Q: The target is an anti-sigma factor antagonist from Solirubrobacterales: MSSLARIVVEQHGAFPVVAIEGEVDASNATEISRSIDAALSNHSIALVVDLTETGYLDSAGINLLFALGARLRDRQQRLLLVVDPASPVARIVAISGLAVAERTEETRAAALEQAHAGL

The starting binder is a nanobody, numbered sequentially along its chain: QVQLQESGGGLVQAGGSLRLSCAASAALSSFELVGWYRQAPGKERAAAAAAIKGGATYAADSVKGRFTISRDNAKNTVYLQMNSLKPEDTAVYYCAALRSLASDYIYWGQGTQVTVSS

Computed backbone of the complex, before any changes:
């Protein structure tokens, strides 16, 4: 099975937005993680990870996001997730506990608003 | 056709500890998620702690730092170490397992009662 995902990065000053498009599993999780880290700087206050176009996450994808949140907290940075309730990964994010561990919003606009409010 | 059997519940004074066990009839490596959920009187069932295949663990804010999930793959057993117990931890505790995070099906145990007295 081919696992195809790409990262789309949009800079909003101290609040980079990374959209993960496609499927994340063990075959690509390390590369996706490295691509996300490349979008961060020491001056980032928060990272928004947008899962709206994410079609699949297995345990490797979920572990990637937990590890990302942990790394960000170690650097005094925040992780916010965008999870559309209608998306195929919404249940996965909820049952894994990720939606409780990280701030989760339904839209990119809401996540950016929350990121700015947390200044 | 996975069976999960909880044990280790009981009555304990506030500040005490309990260790819950969940014996699975299948290899723990066959599940993407194993975890502990609890249902307090008059409340909905809610996650207390979970372990994701590959190492990540989660604990609800109300139990963070007090409850630790672990597993023994050789015994196909998942544990919940519960320390510094409070009366609000009183609930029926259920072991849960999923073969795939994308699956709608959750295997549940029958539950074990934990009662914390003041």
């Amino acid at each position: 099975m081919s696992s195809l995902a790409r990262i789309v990065v949009e800079q909003h000053g101290a609040f980079p937005v990374v959209a993960i498009e496609g499927e994340v599993d063990a075959s690509n999780a390390t590369e996706i993680s490295r691509s996300i880290d490349a979008a961060l700087s020491n001056h980032s206050i928060a990272l928004v990870v947008d899962l709206t176009e994410t079609g699949y996450l297995d345990s490797a994808g979920i572990n990637l996001l937990f590890a990302l949140g942990a790394r960000l907290r170690d650097r005094q940075q925040r992780l916010l997730l965008v999870v559309d309730p209608a998306s195929p990964v919404a249940r996965i994010v909820a049952i894994s506990g990720l939606a409780v561990a990280e701030r989760t919003e339904e839209t990119r606009a809401a996540a950016l608003e929350q990121a700015h409010a947390g200044l | 056709q996975v069976q999960l059997q909880e044990s280790g519940g009981g009555l304990v004074q506030a500040g005490g500890s309990l260790r819950l066990s969940c014996a699975a009839s299948a290899a723990l490596s066959s599940f993407e998620l194993v975890g502990w959920y609890r249902q307090a009187p008059g409340k909905e069932r809610a996650a207390a702690a979970a372990a994701i295949k590959g190492g990540a663990t989660y604990a609800a804010d109300s139990v963070k730092g007090r409850f630790t999930i672990s597993r023994d793959n050789a015994k196909n057993t998942v544990y919940l170490q519960m320390n510094s117990l409070k009366p609000e931890d009183t609930a029926v505790y259920y072991c849960a397992a999923l073969r795939s995070l994308a699956s709608d099906y959750i295997y549940w145990g029958q539950g074990t009662q934990v009662t914390v007295s003041s």

A: All structures and outcomes discussed here are computed predictions, and none has been measured.

Q: Which way does binding move when the binder has D to P at position 104?

A: Downward: predicted binding deteriorates. In CDR3, D104 only grazes target R91, yet with proline the binder has no reliable placement. Proline restricts the backbone, so it may distort the loop.

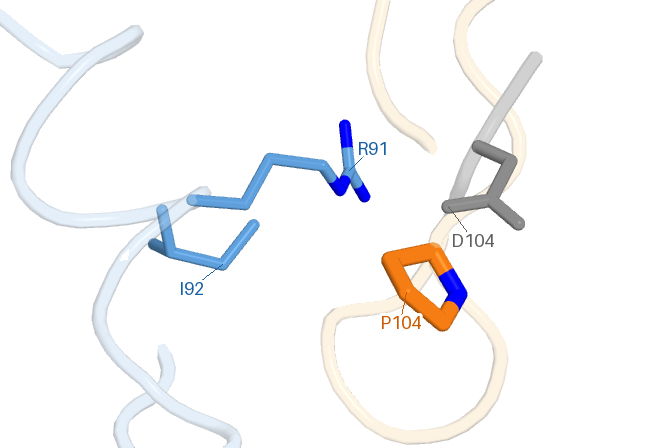
D to P at position 104, with the old side chain gray, the new one orange, and target R91 and I92 blue. Only one of the repeated predictions is pictured each time, with dashes for its possible hydrogen bonds; some don't hold up in repeat predictions, and the text doesn't count them.

Q: Does G to L at position 55 make the association less stable?

A: Yes, the modelled association becomes less stable. G55 in CDR2 lightly touches target N63, and leucine leaves the docking uncertain. The loop may need glycine's small size or flexibility.

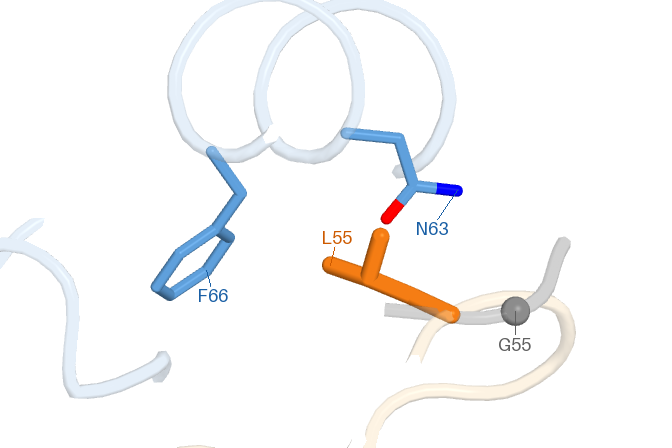
G to L at position 55, with target N63 and F66.

Q: What does I to L at position 52 do to the interaction?

A: It is predicted to loosen it. I52 in CDR2 rests against target S59, I62, N63 and S96, while leucine gives no dependable complex. The two are equally large and both hydrophobic, which suggests that branching matters.

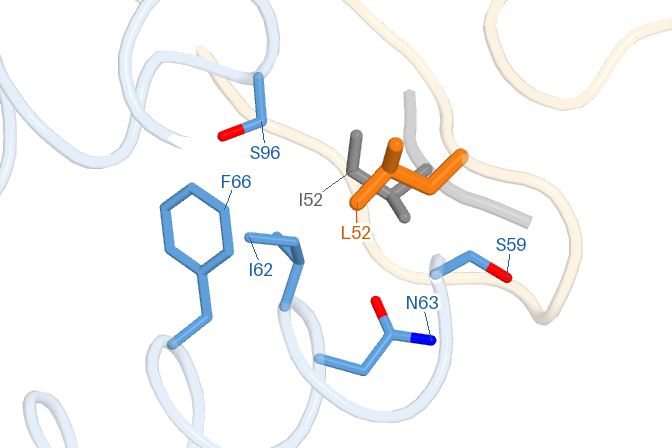
I to L at position 52, with target S59, I62, N63, F66 and S96.

Q: What happens to binding with L to Q at position 98?

A: Binding is expected to deteriorate. The binder's L98, in CDR3, lies against target I95, and with glutamine no convincing arrangement emerges. A polar amide is probably a poor partner for that hydrocarbon side chain.

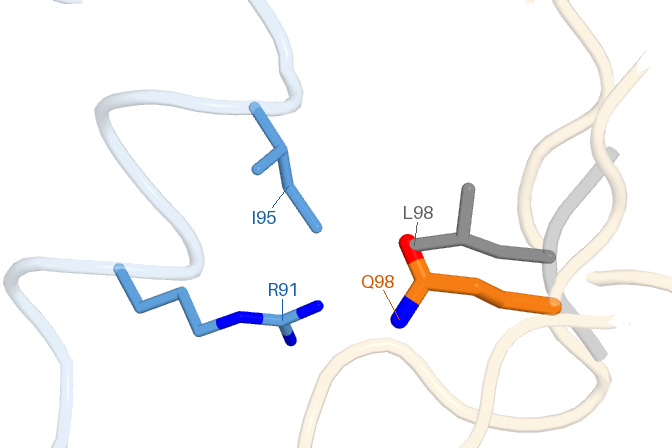
L to Q at position 98, with target R91 and I95.

Q: What is the expected affinity change for Y to L at position 105?

A: None to speak of. Y105 in CDR3 has no consistent target contact, and leucine only brushes target R91, so little seems at stake. The starting design remains the baseline.

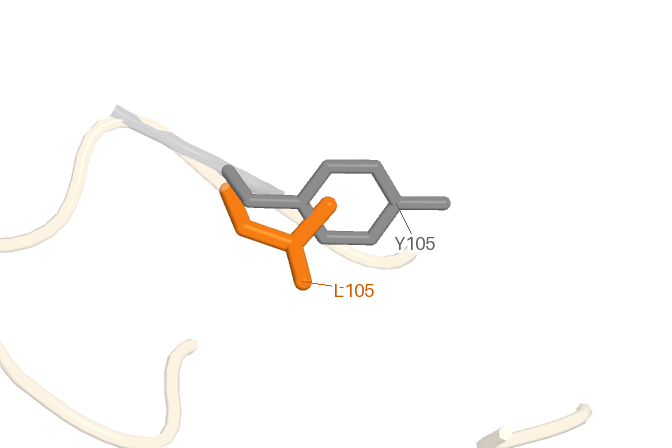
Y to L at position 105, with no target residue near enough to show.

Q: In which direction does I to Q at position 52 take binding?

A: Downward: computed binding deteriorates. Isoleucine's packing against target S59, I62, N63 and S96 gives way to an uncertain placement. Glutamine probably lacks both the shape and the hydrophobic surface needed here.

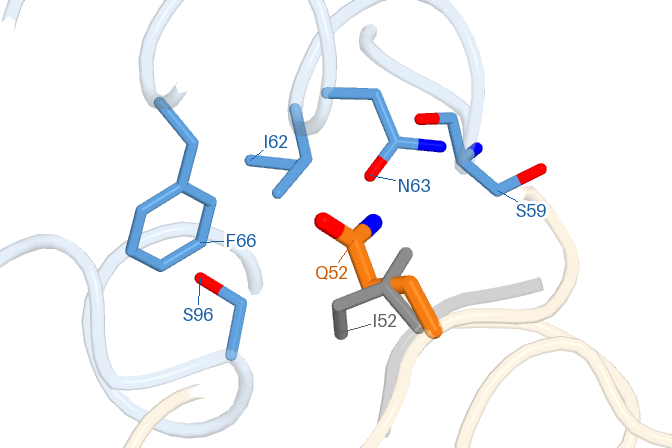
I to Q at position 52, overlaid on the baseline pose, with target S59, I62, N63, F66 and S96.

Q: Does G to E at position 54 destabilize the association?

A: Yes, predicted stability falls. G54 in CDR2 just reaches target N63, and the glutamate design has no clear docking. As at position 55, the loop may have trouble accommodating a side chain.

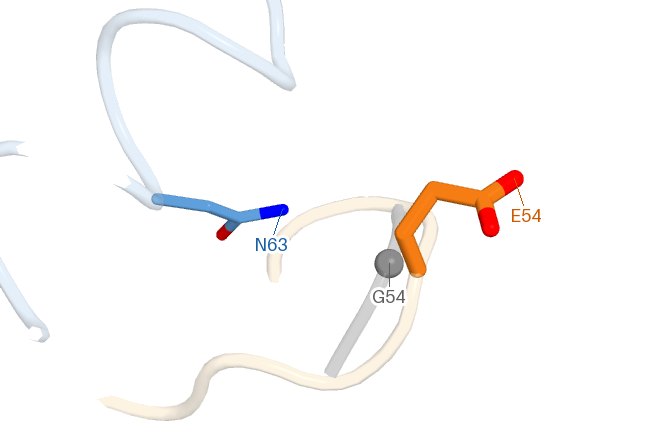
G to E at position 54, with target N63.

Q: How does A to W at position 102 affect the interaction?

A: It tightens the modelled interaction, and this design becomes the baseline. Alanine at this CDR3 position meets only target Y56. Tryptophan keeps that contact, adds target P88, V89 and I92, and hydrogen-bonds to the backbone of target L57. Its broad ring appears to cover a hydrophobic patch that alanine cannot span.

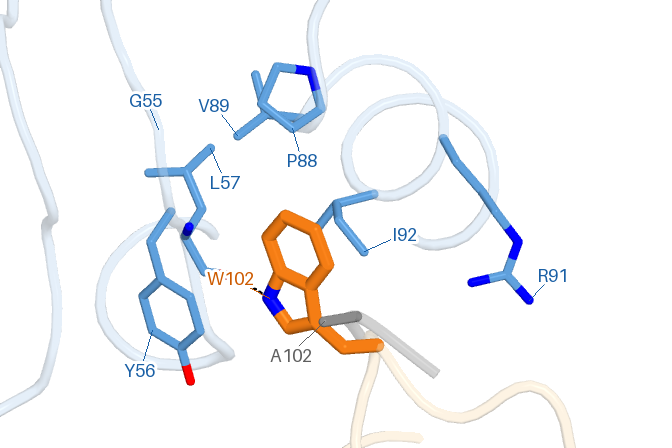
A to W at position 102, with target Y56, L57, P88, V89 and I92.

Q: What happens when the binder carries A to L at position 56?

A: Binding is predicted to deteriorate. A56 in CDR2 contacts target F66 and hydrogen-bonds through its backbone to target N63; leucine merely leans on N63. Binder I52 also loses target S96, and binder Y58 loses target V100, suggesting that the bulk displaces the loop.

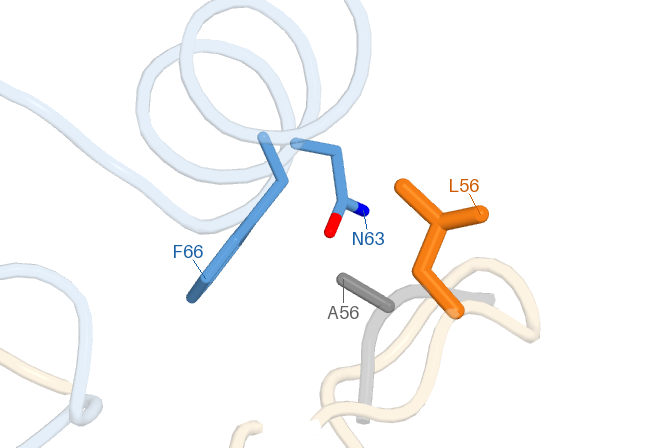
A to L at position 56, with target N63 and F66.

Q: What affinity change is expected from A to I at position 56?

A: A large decrease. Where alanine engages target N63 and F66, isoleucine leaves the binder without a credible placement. Branching next to the backbone may be even harder to fit than leucine's bulk.

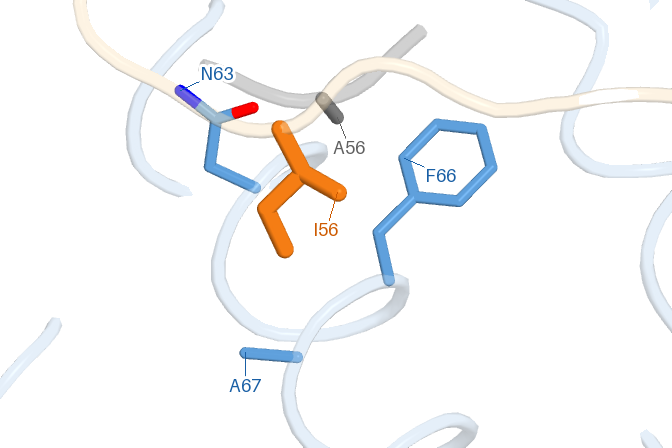
A to I at position 56, with target N63, F66 and A67.

Q: Which way does binding go with I to K at position 52?

A: Sharply downward, in the prediction. Baseline I52 nestles against target S59, I62 and S96, whereas lysine yields no trustworthy complex. Burying a charge is probably costly at a site that already seems selective for isoleucine's shape.

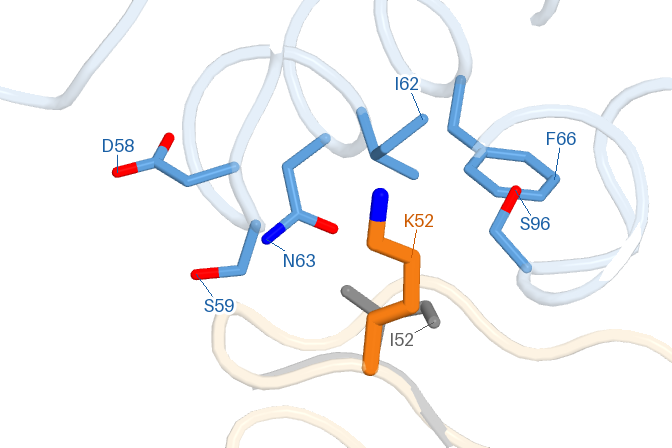
I to K at position 52, overlaid on the baseline pose, with target D58, S59, I62, N63, F66 and S96.

Q: Does Y to I at position 58 make the association less stable?

A: No, the computed association becomes far more stable, and this mutation joins W102 in the baseline. Y58 in CDR2 contacts target F66, S96, G97 and V100; isoleucine contacts target F66, G97 and L98. Elsewhere, binder L33 and Y37 gain packing against target I95, and binder D61 forms a backbone-to-backbone hydrogen bond with target V100. Removing the bulky ring may let the binder settle closer.

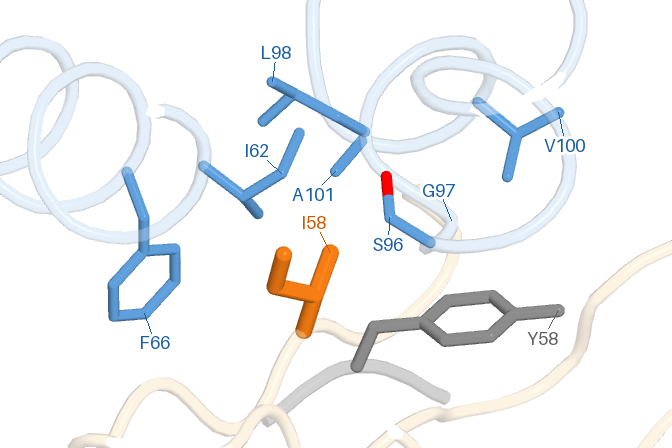
Y to I at position 58, with target F66, S96, G97, L98 and V100.

Q: What does D to E at position 104 do to the interaction?

A: Nothing notable; the predicted interaction holds. Either acid only skims target R91, and binder I58 loses its contact with target L98 at no evident cost. The baseline keeps aspartate.

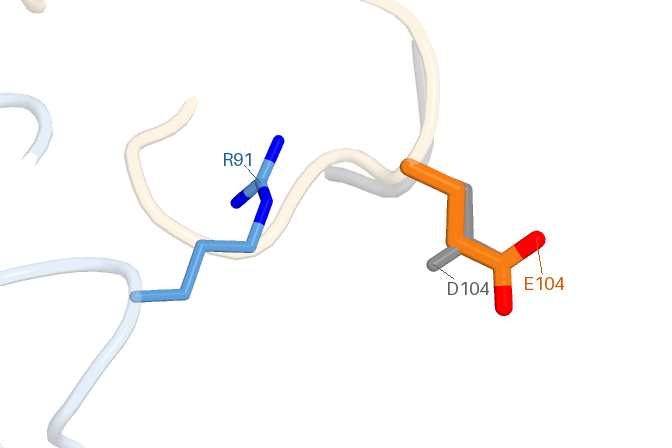
D to E at position 104, with target R91.

Q: What becomes of binding with I to S at position 58?

A: It is expected to stay level, so isoleucine remains. Serine keeps target F66 and G97, loses target L98, and hydrogen-bonds to the backbone of target S96. Binder L33 loses target S96, and binder Y37 loses its packing and hydrogen bond with target I95. The new bond may offset those losses.

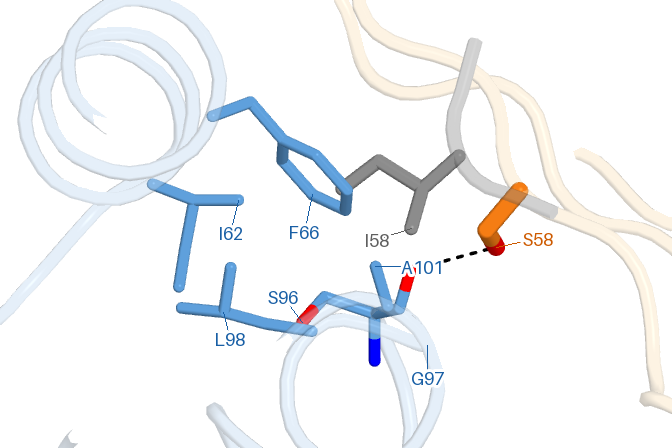
I to S at position 58, with target F66, S96, G97 and L98.

Q: What is the expected affinity change for Y to N at position 105?

A: An increase, and N105 enters the baseline. Neither residue makes lasting contact with the target, so local contacts do not explain it. Farther away, binder I58 gains target S96, and binder K64 hydrogen-bonds to the backbone of target A101, hinting at an indirect effect.

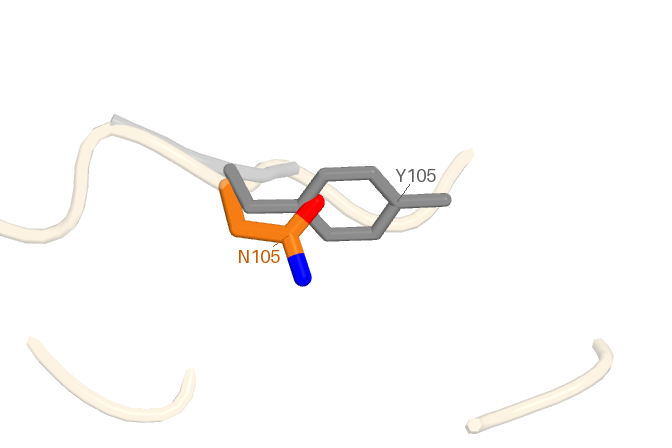
Y to N at position 105, with no target residue near enough to show.

Q: On this baseline, which way does D to E at position 104 move binding?

A: Neither way, by the prediction. Aspartate now has no regular target contact, and the longer glutamate only grazes target R91, apparently too lightly to matter. The baseline is unchanged.

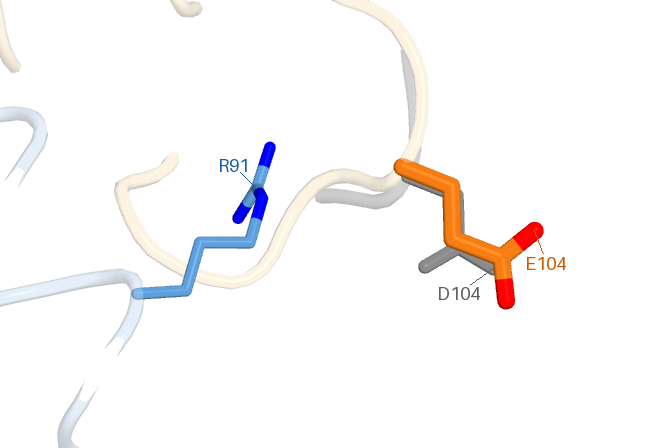
D to E at position 104, beside target R91.

Q: With N105 present, does I to S at position 58 destabilize the association?

A: No, modelled stability is about the same, and isoleucine stays. Serine retains target F66 and G97 but trades packing against target S96 and L98 for a hydrogen bond to the S96 backbone. Binder L33 and Y37 lose the same contacts as before, and the exchange again seems even.

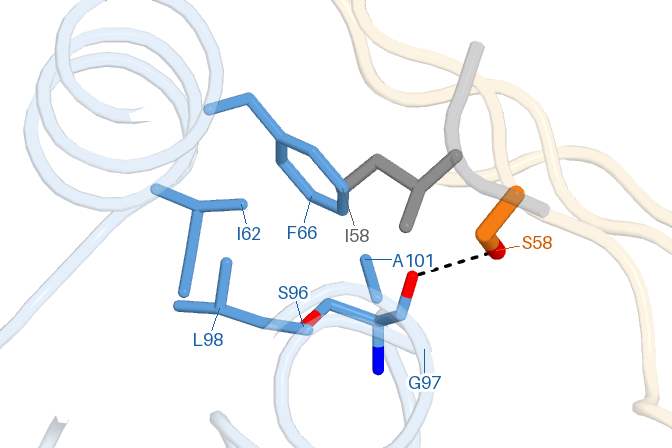
I to S at position 58, beside target F66, S96, G97 and L98.

Q: What does I to Y at position 106 do to the interaction?

A: It loosens the predicted interaction. Both side chains at this CDR3 position lightly touch target R91 and I95. Binder D104 gains a salt bridge to target R91, but binder L33 loses target S96, and binder Y37 loses its packing and hydrogen bond with target I95. Those losses seem to outweigh the charge pair.

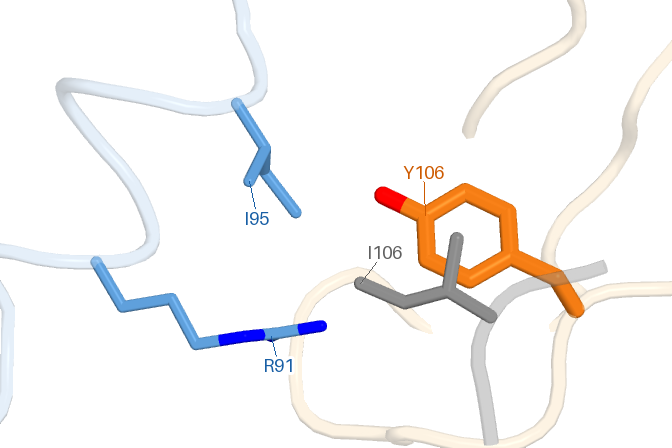
I to Y at position 106, with target R91 and I95.

Q: What happens to binding with I to R at position 58?

A: It is predicted to deteriorate greatly. Isoleucine contacts target F66, S96, G97 and L98; arginine keeps only F66, adding a hydrogen bond to its backbone. Binder I52 gains target F66 and binder I106 gains target I95, but binder L33 loses I95, and binder A56 loses its packing and hydrogen bond with target N63. The long, charged side chain probably fits this compact, largely nonpolar site poorly.

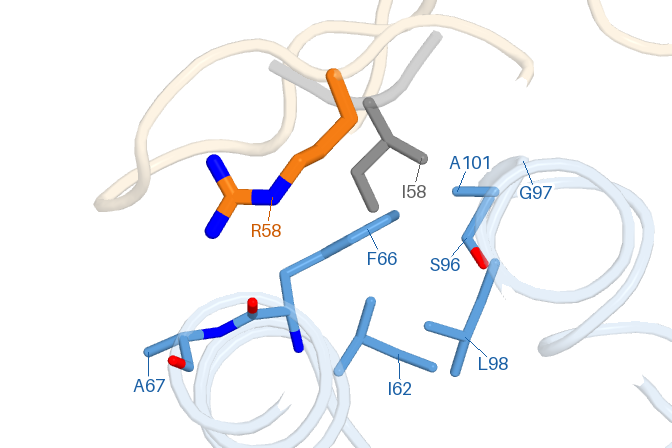
I to R at position 58, with target F66, S96, G97 and L98.

Q: Which design is best overall?

A: The one combining A to W at position 102, Y to I at position 58 and Y to N at position 105. Its predicted binding is far better than the starting design's, and its interface is modelled with confidence.

Its sequence is: QVQLQESGGGLVQAGGSLRLSCAASAALSSFELVGWYRQAPGKERAAAAAAIKGGATIAADSVKGRFTISRDNAKNTVYLQMNSLKPEDTAVYYCAALRSLWSDNIYWGQGTQVTVSS

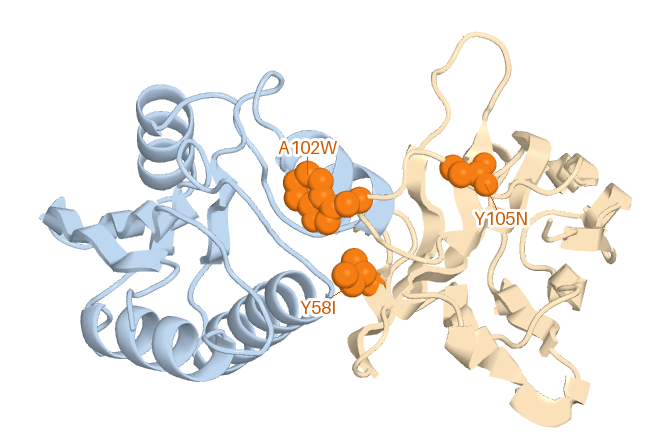
The whole final complex, with the target pale blue, the binder pale orange and the mutated side chains as orange spheres.

Q: What does this target want from a binder?

A: The predictions favor hydrophobic packing supported by backbone hydrogen bonds. In CDR3, that means a large aromatic at position 102 against target Y56, P88, V89 and I92, and leucine at 98 against target I95. Asparagine is favored at 105, for unclear reasons.

In CDR2, they favor isoleucine at 52 against target S59, I62 and S96, glycines at 54 and 55, and a small alanine at 56 beside target N63 and F66. Position 58 suits a compact, uncharged residue, with isoleucine and serine about equal. Around these, binder E32 meets target S59, binder L33 and Y37 meet target I95, and binder D61 and K64 meet target V100 and A101, though no mutation tests them.

The predictions argue against replacing the binder's I52, enlarging positions 54 to 56, or placing tyrosine or arginine at 58, glutamine at 98, proline at 104 or tyrosine at 106.